A helical surface that mixes exposed aromatic rings with charged side chains poses a double problem: a binder has to cover the nonpolar patch while leaving each nearby charge with a partner or with access to water. Here that surface belongs to a MazG nucleotide pyrophosphohydrolase domain protein from Planctomycetota, and the binder is an antibody Fv. Every structure and binding effect comes from a prediction model's assessment of the interface, not from measurement.

Target: MNREPNNADRAAWAENALEVFTVETYCGRYPRNLERDDLETAVGDLIADLLHYANRKGLDTDEILRSASFHFEAELAEEAQNV

Starting antibody: VH: EVQLVESGGGLVQPGGSLRLSCAASGFTISDHFMNWVRQAPGKGLEWVGEIQQKLLGGTTHYAESVKGRFTISRDDSKNSLYLQMNSLKTEDTAVYYCARIAASKTSGSGVAVYFDPWGQGTTVTVSS VL: DIVMTQTPLSLSVTPGQPASISCKSSQSLLESSGTDGLNWVLQKPGQSPQRLIYEASKRFSGVPDRFSGSGSGTDFTLKISRVEAEDVGVYYCMQFGSPLTFGQGTKLEIK

Modelled complex:
């Protein structure tokens, strides 16, 4: 049975994608093995590369970021309600 | 409770300038998209522009009718939004509202967006 | 830009009778989640706009259940099952794309 995802689930999905990315771009290192500054940089690099991908596919990058920010805001608010 | 209160409206001659303020309370203004919307006498609502949340770099966008003449800014220390209006024209005569875009989860994976709150409005009259 | 077209632009209704307002968008507002990014707002005389309906059909808290929204894609309808005096004002549909756009408004009056 599928339960509604929580923010820990969403972050875990993001970590799976980031793992593939950092293995390729950070000399085989996993996100959990990066120092904080490198982890922040790796997250930022993946975001930038997703925007490059979207741009090459003719997607509207401004709308993608706008939608992402609304999802993040709503999901944070949902979590605060469940405390 | 969340509130927005506009101020700074008044009478100004064509070619003049005016700065509107929008004070926010009950929420942190930099966490949200903020908008200016105007309404000319006897007319409908017209979007003027936005400033994006700080997370996205606070980028601004404007309606074509005001681009190059109006500037939206935010002062996070005063929790306030501003609209600088330059080179005013008679067609800029309107009640100006500030409004916050709020987002909330709906059932499933959907996200609803809507204006909440709206300010009470401040009147700008551009007349010779 | 997404053009929002409302009909009628003016509506005069006897109290207790139904009212219906149409909104058509020049592009689909249907999102991948299966919901439509359409809002209805009401501006009562002398007041700022207030929220009414989100996602085409869902009422905000405090909105009477005589208000209902329907439609999907490009065609949307707001219905008031029994119009009351406090329902007087101008109704706008709107969408939150880039740029954000409003319909022209529908003025509801009591006969």
């Amino acid at each position: 049975m599928n339960r509604e995802p929580n923010n820990a689930d969403r972050a875990a999905w993001a970590e799976n994608a980031l793992e593939v990315f950092t293995v390729e771009t950070y000399c085989g290192r996993y996100p959990r093995n990066l120092e904080r500054d490198d982890l922040e940089t790796a997250v930022g690099d993946l975001i930038a590369d997703l925007l490059h991908y979207a741009n090459r596919k003719g997607l509207d990058t401004d709308e993608i970021l706008r939608s992402a920010s609304f999802h993040f805001e709503a999901e944070l608010a949902e979590e605060a309600q469940n405390v | 409770e969340v509130q927005l209160v506009e101020s700074g409206g008044g009478l100004v001659q064509p070619g003049g300038s005016l700065r509107l303020s929008c004070a926010a309370s009950g929420f942190t203004i930099s966490d949200h998209f903020m908008n200016w919307v105007r309404q000319a006498p006897g007319k409908g609502l017209e979007w003027v522009g936005e400033i994006q949340q700080k997370l996205l770099g606070g980028t601004t966008h404007y309606a074509e009718s005001v681009k190059g003449r109006f500037t939206i800014s935010r002062d996070d220390s005063k929790n306030s939004l501003y609209l600088q209006m330059n080179s005013l024209k008679t067609e800029d005569t309107a009640v100006y509202y500030c409004a916050r875009i709020a987002a909330s989860k709906t059932s499933g994976s959907g996200v609803a967006v809507y204006f909440d709150p709206w300010g009470q409005g401040t009147t700008v009259t551009v007349s010779s | 830009d997404i053009v929002m077209t409302q009909t009628p632009l003016s509506l005069s209704v006897t109290p207790g009778q139904p009212a219906s307002i149409s909104c058509k968008s020049s592009q689909s507002l249907l999102e991948s989640s299966g919901t439509d990014g359409l809002n209805w707002v009401l501006q009562k005389p002398g007041q700022s706009p207030q929220r009414l309906i989100y996602e085409a059909s869902k009422r905000f808290s405090g909105v009477p259940d005589r208000f209902s929204g329907s439609g999907s894609g490009t065609d949307f309808t707001l219905k008031i099952s029994r119009v009351e005096a406090e329902d007087v004002g101008v109704y706008y549909c709107m969408q939150f794309g880039s740029p954000l756009t409003f319909g022209q408004g529908t003025k509801l009056e009591i006969k």

Numbering runs sequentially along each chain and follows no antibody scheme.

## Step 1

Heavy-chain Glu50, salt-bridged to target Arg66, changes to Lys. With it come heavy-chain Ala102 to Arg, at the edge of target Glu73, and light-chain Phe96 to Tyr, where the backbone hydrogen-bonds to Arg66. The variant ranks worse than the start, which remains the current lead. No reliable pose emerges, but placing Lys opposite Arg plausibly turns attraction into repulsion.

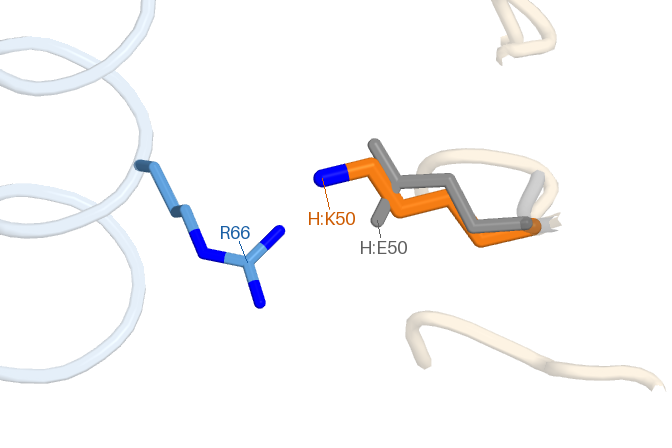
Heavy-chain Glu50 to Lys beside target Arg66, overlaid on the earlier pose, with the old side chain gray, the new one orange and the target blue. Throughout, dashed lines are the polar contacts of just the one model drawn; a bond that most other predictions lack is treated as absent in the text.

## Step 2

Heavy-chain Thr106 to Ser alters a residue with no lasting target contact, and heavy-chain Val113 to Ile alters one resting on target Phe70. Predicted affinity holds about level, so neither is kept. Ile still meets Phe70, suggesting room for an extra carbon.

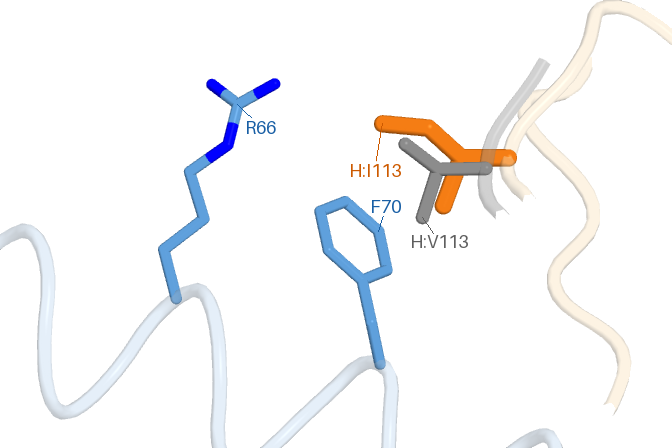
Heavy-chain Val113 to Ile near target Arg66 and Phe70.

## Step 3

The mutations are heavy-chain Leu56 to Glu and Ala103 to Met. Leu56 lies against target Leu65 and Ser69, while Ala103 touches target Phe70 and Glu73 and hydrogen-bonds to the latter through its backbone. The modelled interaction gets weaker, and the pose is uncertain. A charge against leucine or crowding at position 103 could be responsible.

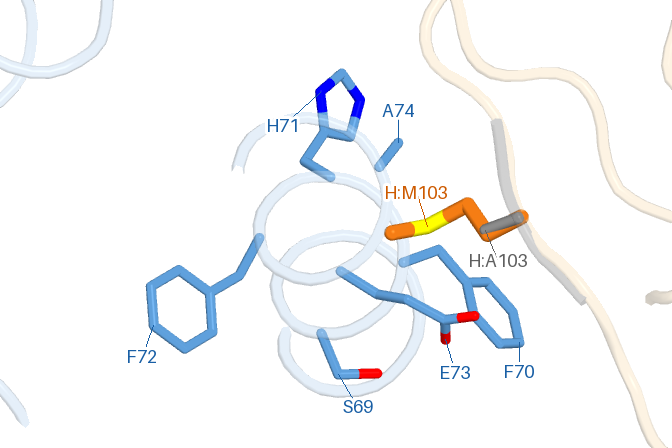
Heavy-chain Ala103 to Met, overlaid on the earlier pose, with target Ser69 through Ala74.

## Step 4

Heavy-chain Ala103, against target Phe70 and Glu73, now becomes His, and heavy-chain Ser109, which grazes target His71, becomes Thr. This design is predicted to bind worse. It cannot be placed with confidence, though a rigid ring may fit poorly where a methyl group sat.

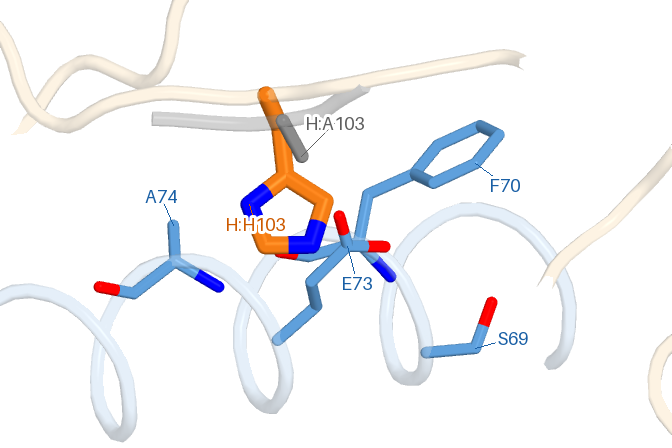
Heavy-chain Ala103 to His, overlaid on the earlier pose, near target Phe70, Glu73 and Ala74.

## Step 5

Light-chain Gly97 to Arg adds a side chain at a CDR-L3 position that only brushes target Arg66. Predicted affinity rises sharply, and this becomes the current lead. Arg97 lies against target Glu63. It probably helps by reaching surface that glycine cannot and bringing positive charge near an acid, although no salt bridge is modelled.

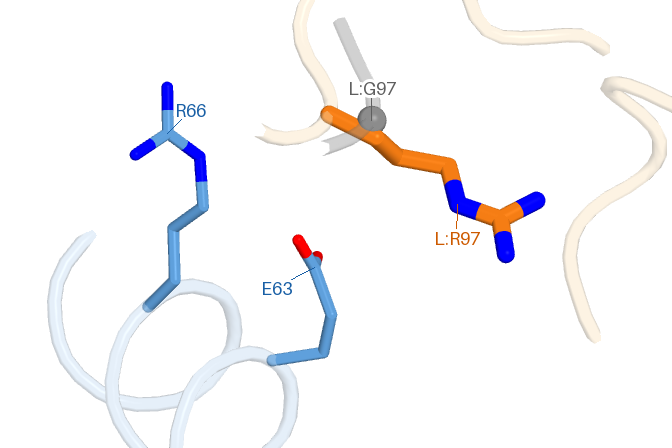
Light-chain Gly97 to Arg with target Glu63 and Arg66.

## Step 6

Three heavy-chain mutations come together: Phe33 to Gln, Gln53 to Lys and Ile101 to His. On the target, Phe33 covers Arg66 and Phe70, Gln53 touches Ser69, and Ile101 meets Phe70. The variant ranks far worse than the current lead and has no dependable pose. Stripping nonpolar partners from Phe70 is a likely cause, though Lys53 may contribute.

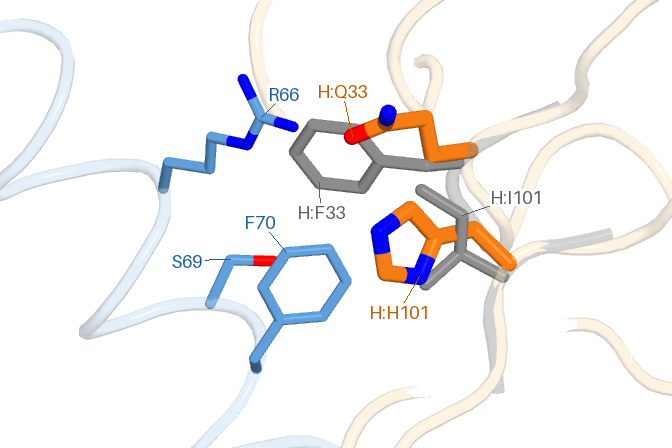
Heavy-chain Phe33 to Gln and Ile101 to His around target Arg66, Ser69 and Phe70.

## Step 7

Heavy-chain Gln53 to Asn shortens the amide touching target Ser69, while heavy-chain Ser104 to Met enlarges a residue that skims target Ala74. The pair is predicted to strengthen binding, and both join the current lead. Asn53 hydrogen-bonds to Ser69, whereas Met104 remains marginal. The shorter amide may align better with the hydroxyl, but neither mutation is tested alone.

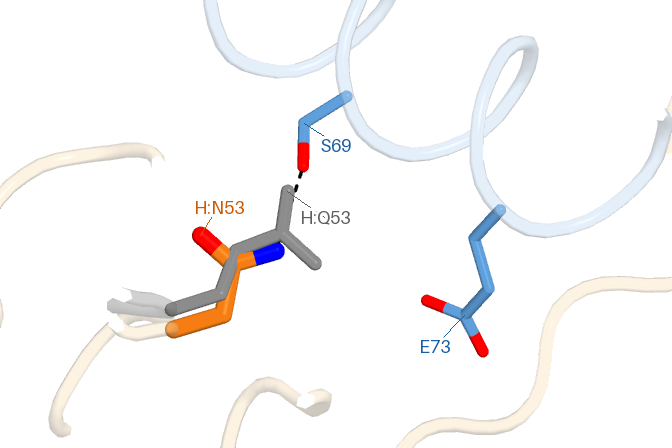
Heavy-chain Gln53 to Asn with target Ser69 and Glu73.

## Step 8

The heavy chain takes Phe33 to Leu, Leu56 to Gln and Ala103 to Lys. The old residues together cover target Leu65, Arg66, Ser69, Phe70 and Glu73. Predicted affinity falls steeply. With no trustworthy pose, lost nonpolar contact and excess length at position 103 remain possible explanations.

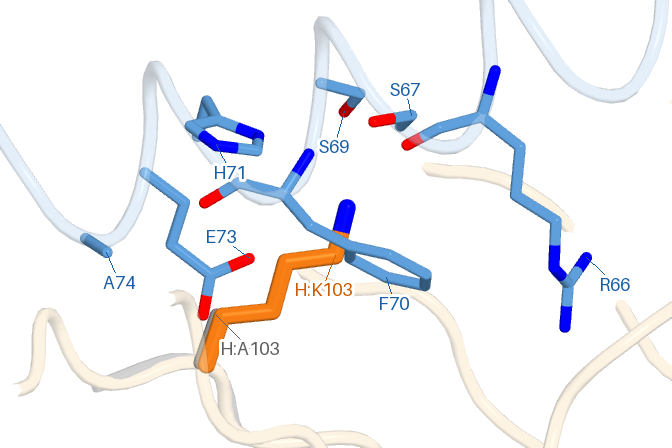
Heavy-chain Ala103 to Lys, overlaid on the earlier pose, near target residues including Phe70, Glu73 and Ala74.

## Step 9

In CDR-H3, the mutations are heavy-chain Ala103 to Trp, Val111 to Ile and Val113 to Met. All three original residues touch target Phe70, and Val111 also reaches target His71 and Ala74. The modelled interaction gets much weaker. Trp103 adds contact with Ala74 and Met113 stays on Phe70, but Ile111 retains only His71. Heavy-chain His32 loses its hydrogen bond to target Glu73, heavy-chain Asp31 comes near that same acid, and heavy-chain Lys105 leaves target Glu75. The combined bulk seems to disturb the surrounding fit.

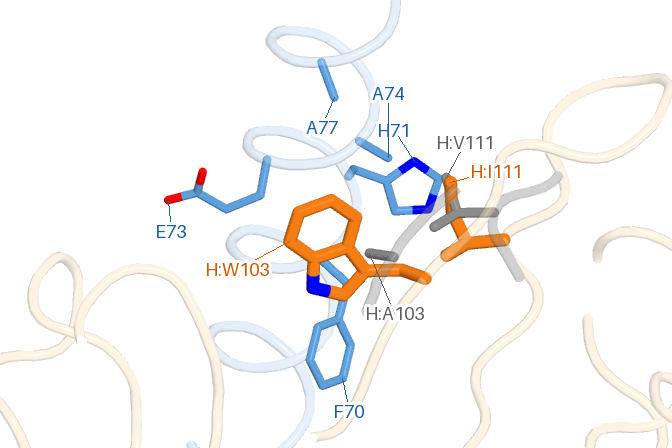
Heavy-chain Ala103 to Trp and Val111 to Ile near target Phe70, His71, Glu73 and Ala74.

## Step 10

Light-chain Phe96 to Tyr and Ser98 to Gly alter residues whose backbones hydrogen-bond to target Arg66 and Glu63, respectively. The result ranks worse. Both bonds disappear: Tyr96 rests on target Phe70, and Gly98 hardly reaches Arg66. Glycine's flexibility or the added hydroxyl may shift the loop.

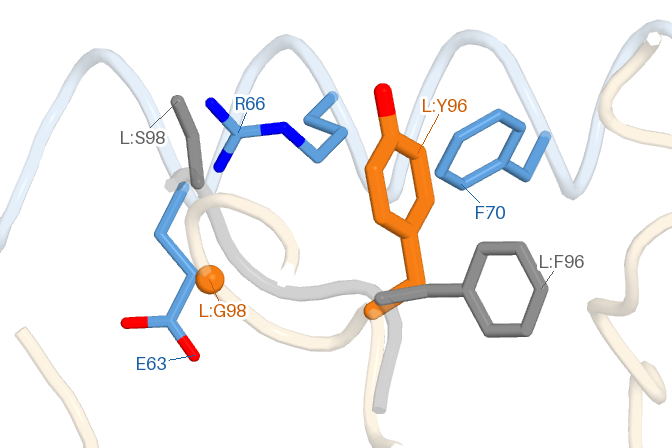
Light-chain Phe96 to Tyr and Ser98 to Gly with target Glu63, Arg66 and Phe70.

## Step 11

Heavy-chain His32 to Tyr and Ala103 to Val change two hydrogen-bond partners of target Glu73, while light-chain Ser98 to Leu changes one of target Glu63. The design is predicted to bind better, and all three enter the current lead. Tyr32 and Val103 now touch Glu73 without those bonds, and Val103 also meets target Phe70 and Ala74. Leu98 keeps the backbone bond and adds contact with target Arg66. Extra packing appears to outweigh the lost bonds, though the credit cannot be divided.

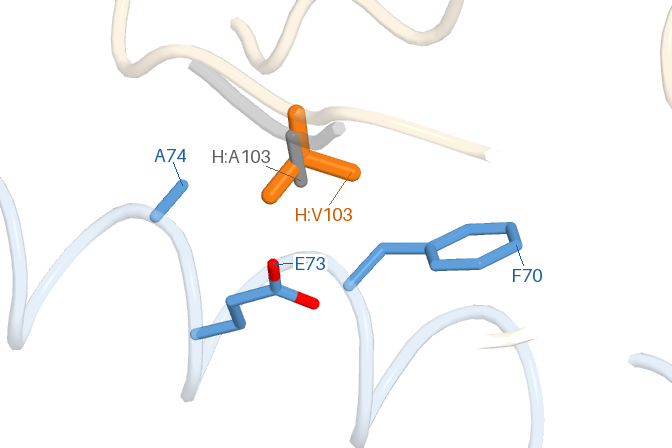
Heavy-chain Ala103 to Val with target Phe70, Glu73 and Ala74.

## Step 12

Heavy-chain Phe33, now spanning target Arg66, Ser69 and Phe70, becomes Tyr. Light-chain Arg97 to Lys and Leu98 to Asn change the residues facing target Glu63. Together they are predicted to weaken binding greatly. Tyr33 loses Ser69 and Asn98 loses Arg66, while both light-chain positions still engage Glu63. Reduced packing may explain part of the drop, and Lys may be an imperfect substitute for Arg.

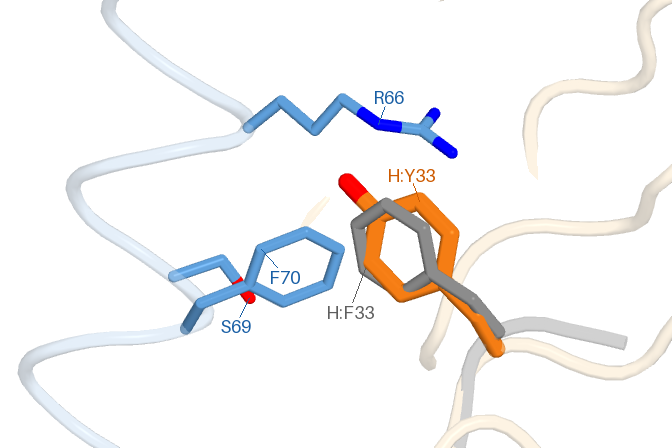
Heavy-chain Phe33 to Tyr with target Arg66, Ser69 and Phe70.

## Step 13

Light-chain Phe96 to Leu replaces the ring on a residue whose backbone bonds to target Arg66. The ranking is essentially unchanged, and the current lead keeps Phe. The bond persists, suggesting that the main chain matters more here than the ring.

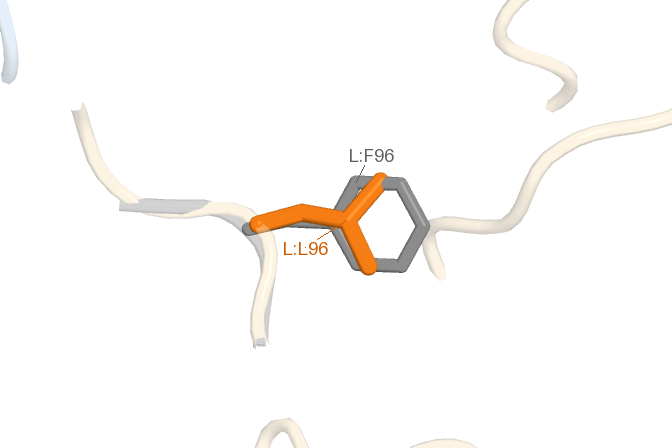
Light-chain Phe96 to Leu, with no target residue close enough to draw.

## Step 14

Heavy-chain Glu50 to Ala removes the acid paired with target Arg66, and light-chain Arg97 to Gln removes the charge beside target Glu63. The variant is predicted to bind far worse. No pose is convincing, but losing both complementary charges is a reasonable explanation.

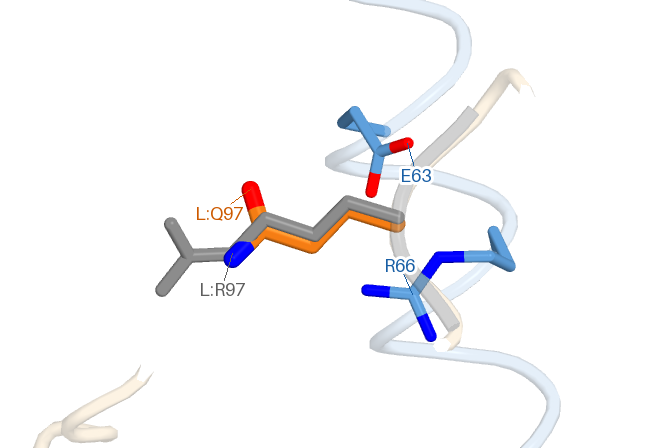
Light-chain Arg97 to Gln with target Glu63 and Arg66.

## Step 15

Heavy-chain Phe33 to Gln removes the ring over target Arg66, Ser69 and Phe70. It comes with heavy-chain Gly108 to Lys, at the fringe of target Glu4, and light-chain Phe96 to Tyr, at the backbone bond to Arg66. Predicted affinity falls. Gln33 holds only Phe70, while Tyr96 keeps the bond. Lys108 reaches target Pro5, and heavy-chain Lys105 gains a salt bridge to target Glu75. These peripheral gains apparently fail to offset the thinner central packing.

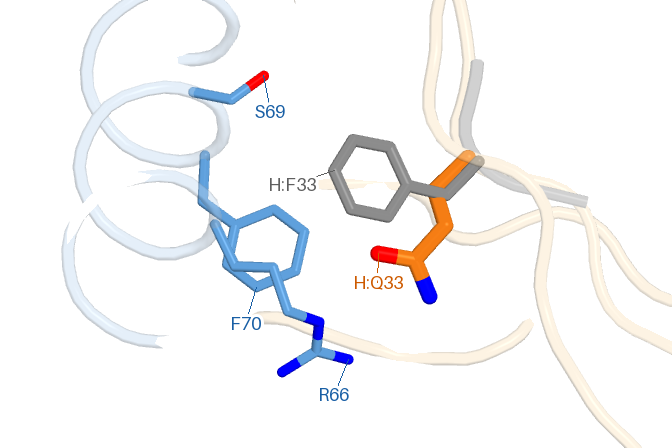
Heavy-chain Phe33 to Gln with target Arg66, Ser69 and Phe70.

## Step 16

Heavy-chain Thr106, which has no stable target contact, changes to Ser alone. The modelled interaction stays about as strong, and the current lead stands. Ser likewise finds no steady partner, which probably explains the indifference.

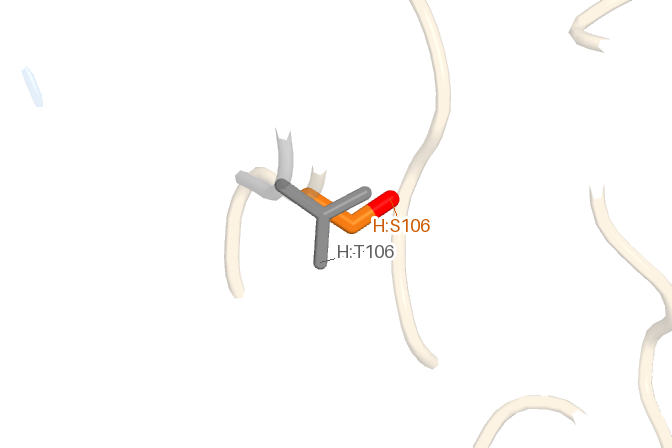
Heavy-chain Thr106 to Ser, with no target residue near enough to show.

## What the predictions favor

The best design comes from step 11 and ranks far better than the start. It carries heavy-chain His32 to Tyr, Gln53 to Asn, Ala103 to Val and Ser104 to Met, plus light-chain Gly97 to Arg and Ser98 to Leu.

Final antibody: VH: EVQLVESGGGLVQPGGSLRLSCAASGFTISDYFMNWVRQAPGKGLEWVGEIQNKLLGGTTHYAESVKGRFTISRDDSKNSLYLQMNSLKTEDTAVYYCARIAVMKTSGSGVAVYFDPWGQGTTVTVSS VL: DIVMTQTPLSLSVTPGQPASISCKSSQSLLESSGTDGLNWVLQKPGQSPQRLIYEASKRFSGVPDRFSGSGSGTDFTLKISRVEAEDVGVYYCMQFRLPLTFGQGTKLEIK

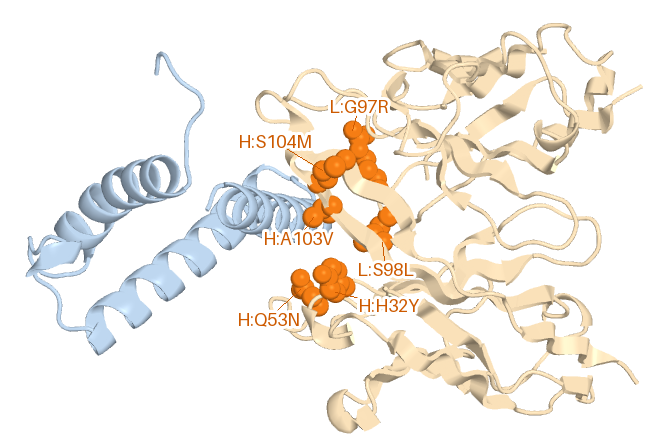
The final complex, with the target pale blue, the antibody pale orange and side chains that differ from the start as orange spheres.

The predictions favor a nonpolar cluster around target Phe70, built from heavy-chain Phe33, Ile101, Val103, Val111 and Val113. Heavy-chain Leu55 and Leu56 extend that cover to target Phe72 and Leu65. Beside it, they favor complementary charges: heavy-chain Glu50 at target Arg66, and light-chain Arg97 at target Glu63, the only gain traced to a single mutation. Grouped mutations also support a short amide at heavy-chain 53 for target Ser69, Tyr at heavy-chain 32 against target Glu73, and Leu at light-chain 98 against Arg66.

The warnings all rest on grouped mutations. The predictions disfavor replacing heavy-chain Phe33, even with Tyr or Leu, putting polar residues at heavy-chain 56 or 101, and placing long or ring-bearing side chains at heavy-chain 103. They also disfavor removing the complementary charges or disturbing the backbone hydrogen bonds of light-chain 96 and 98.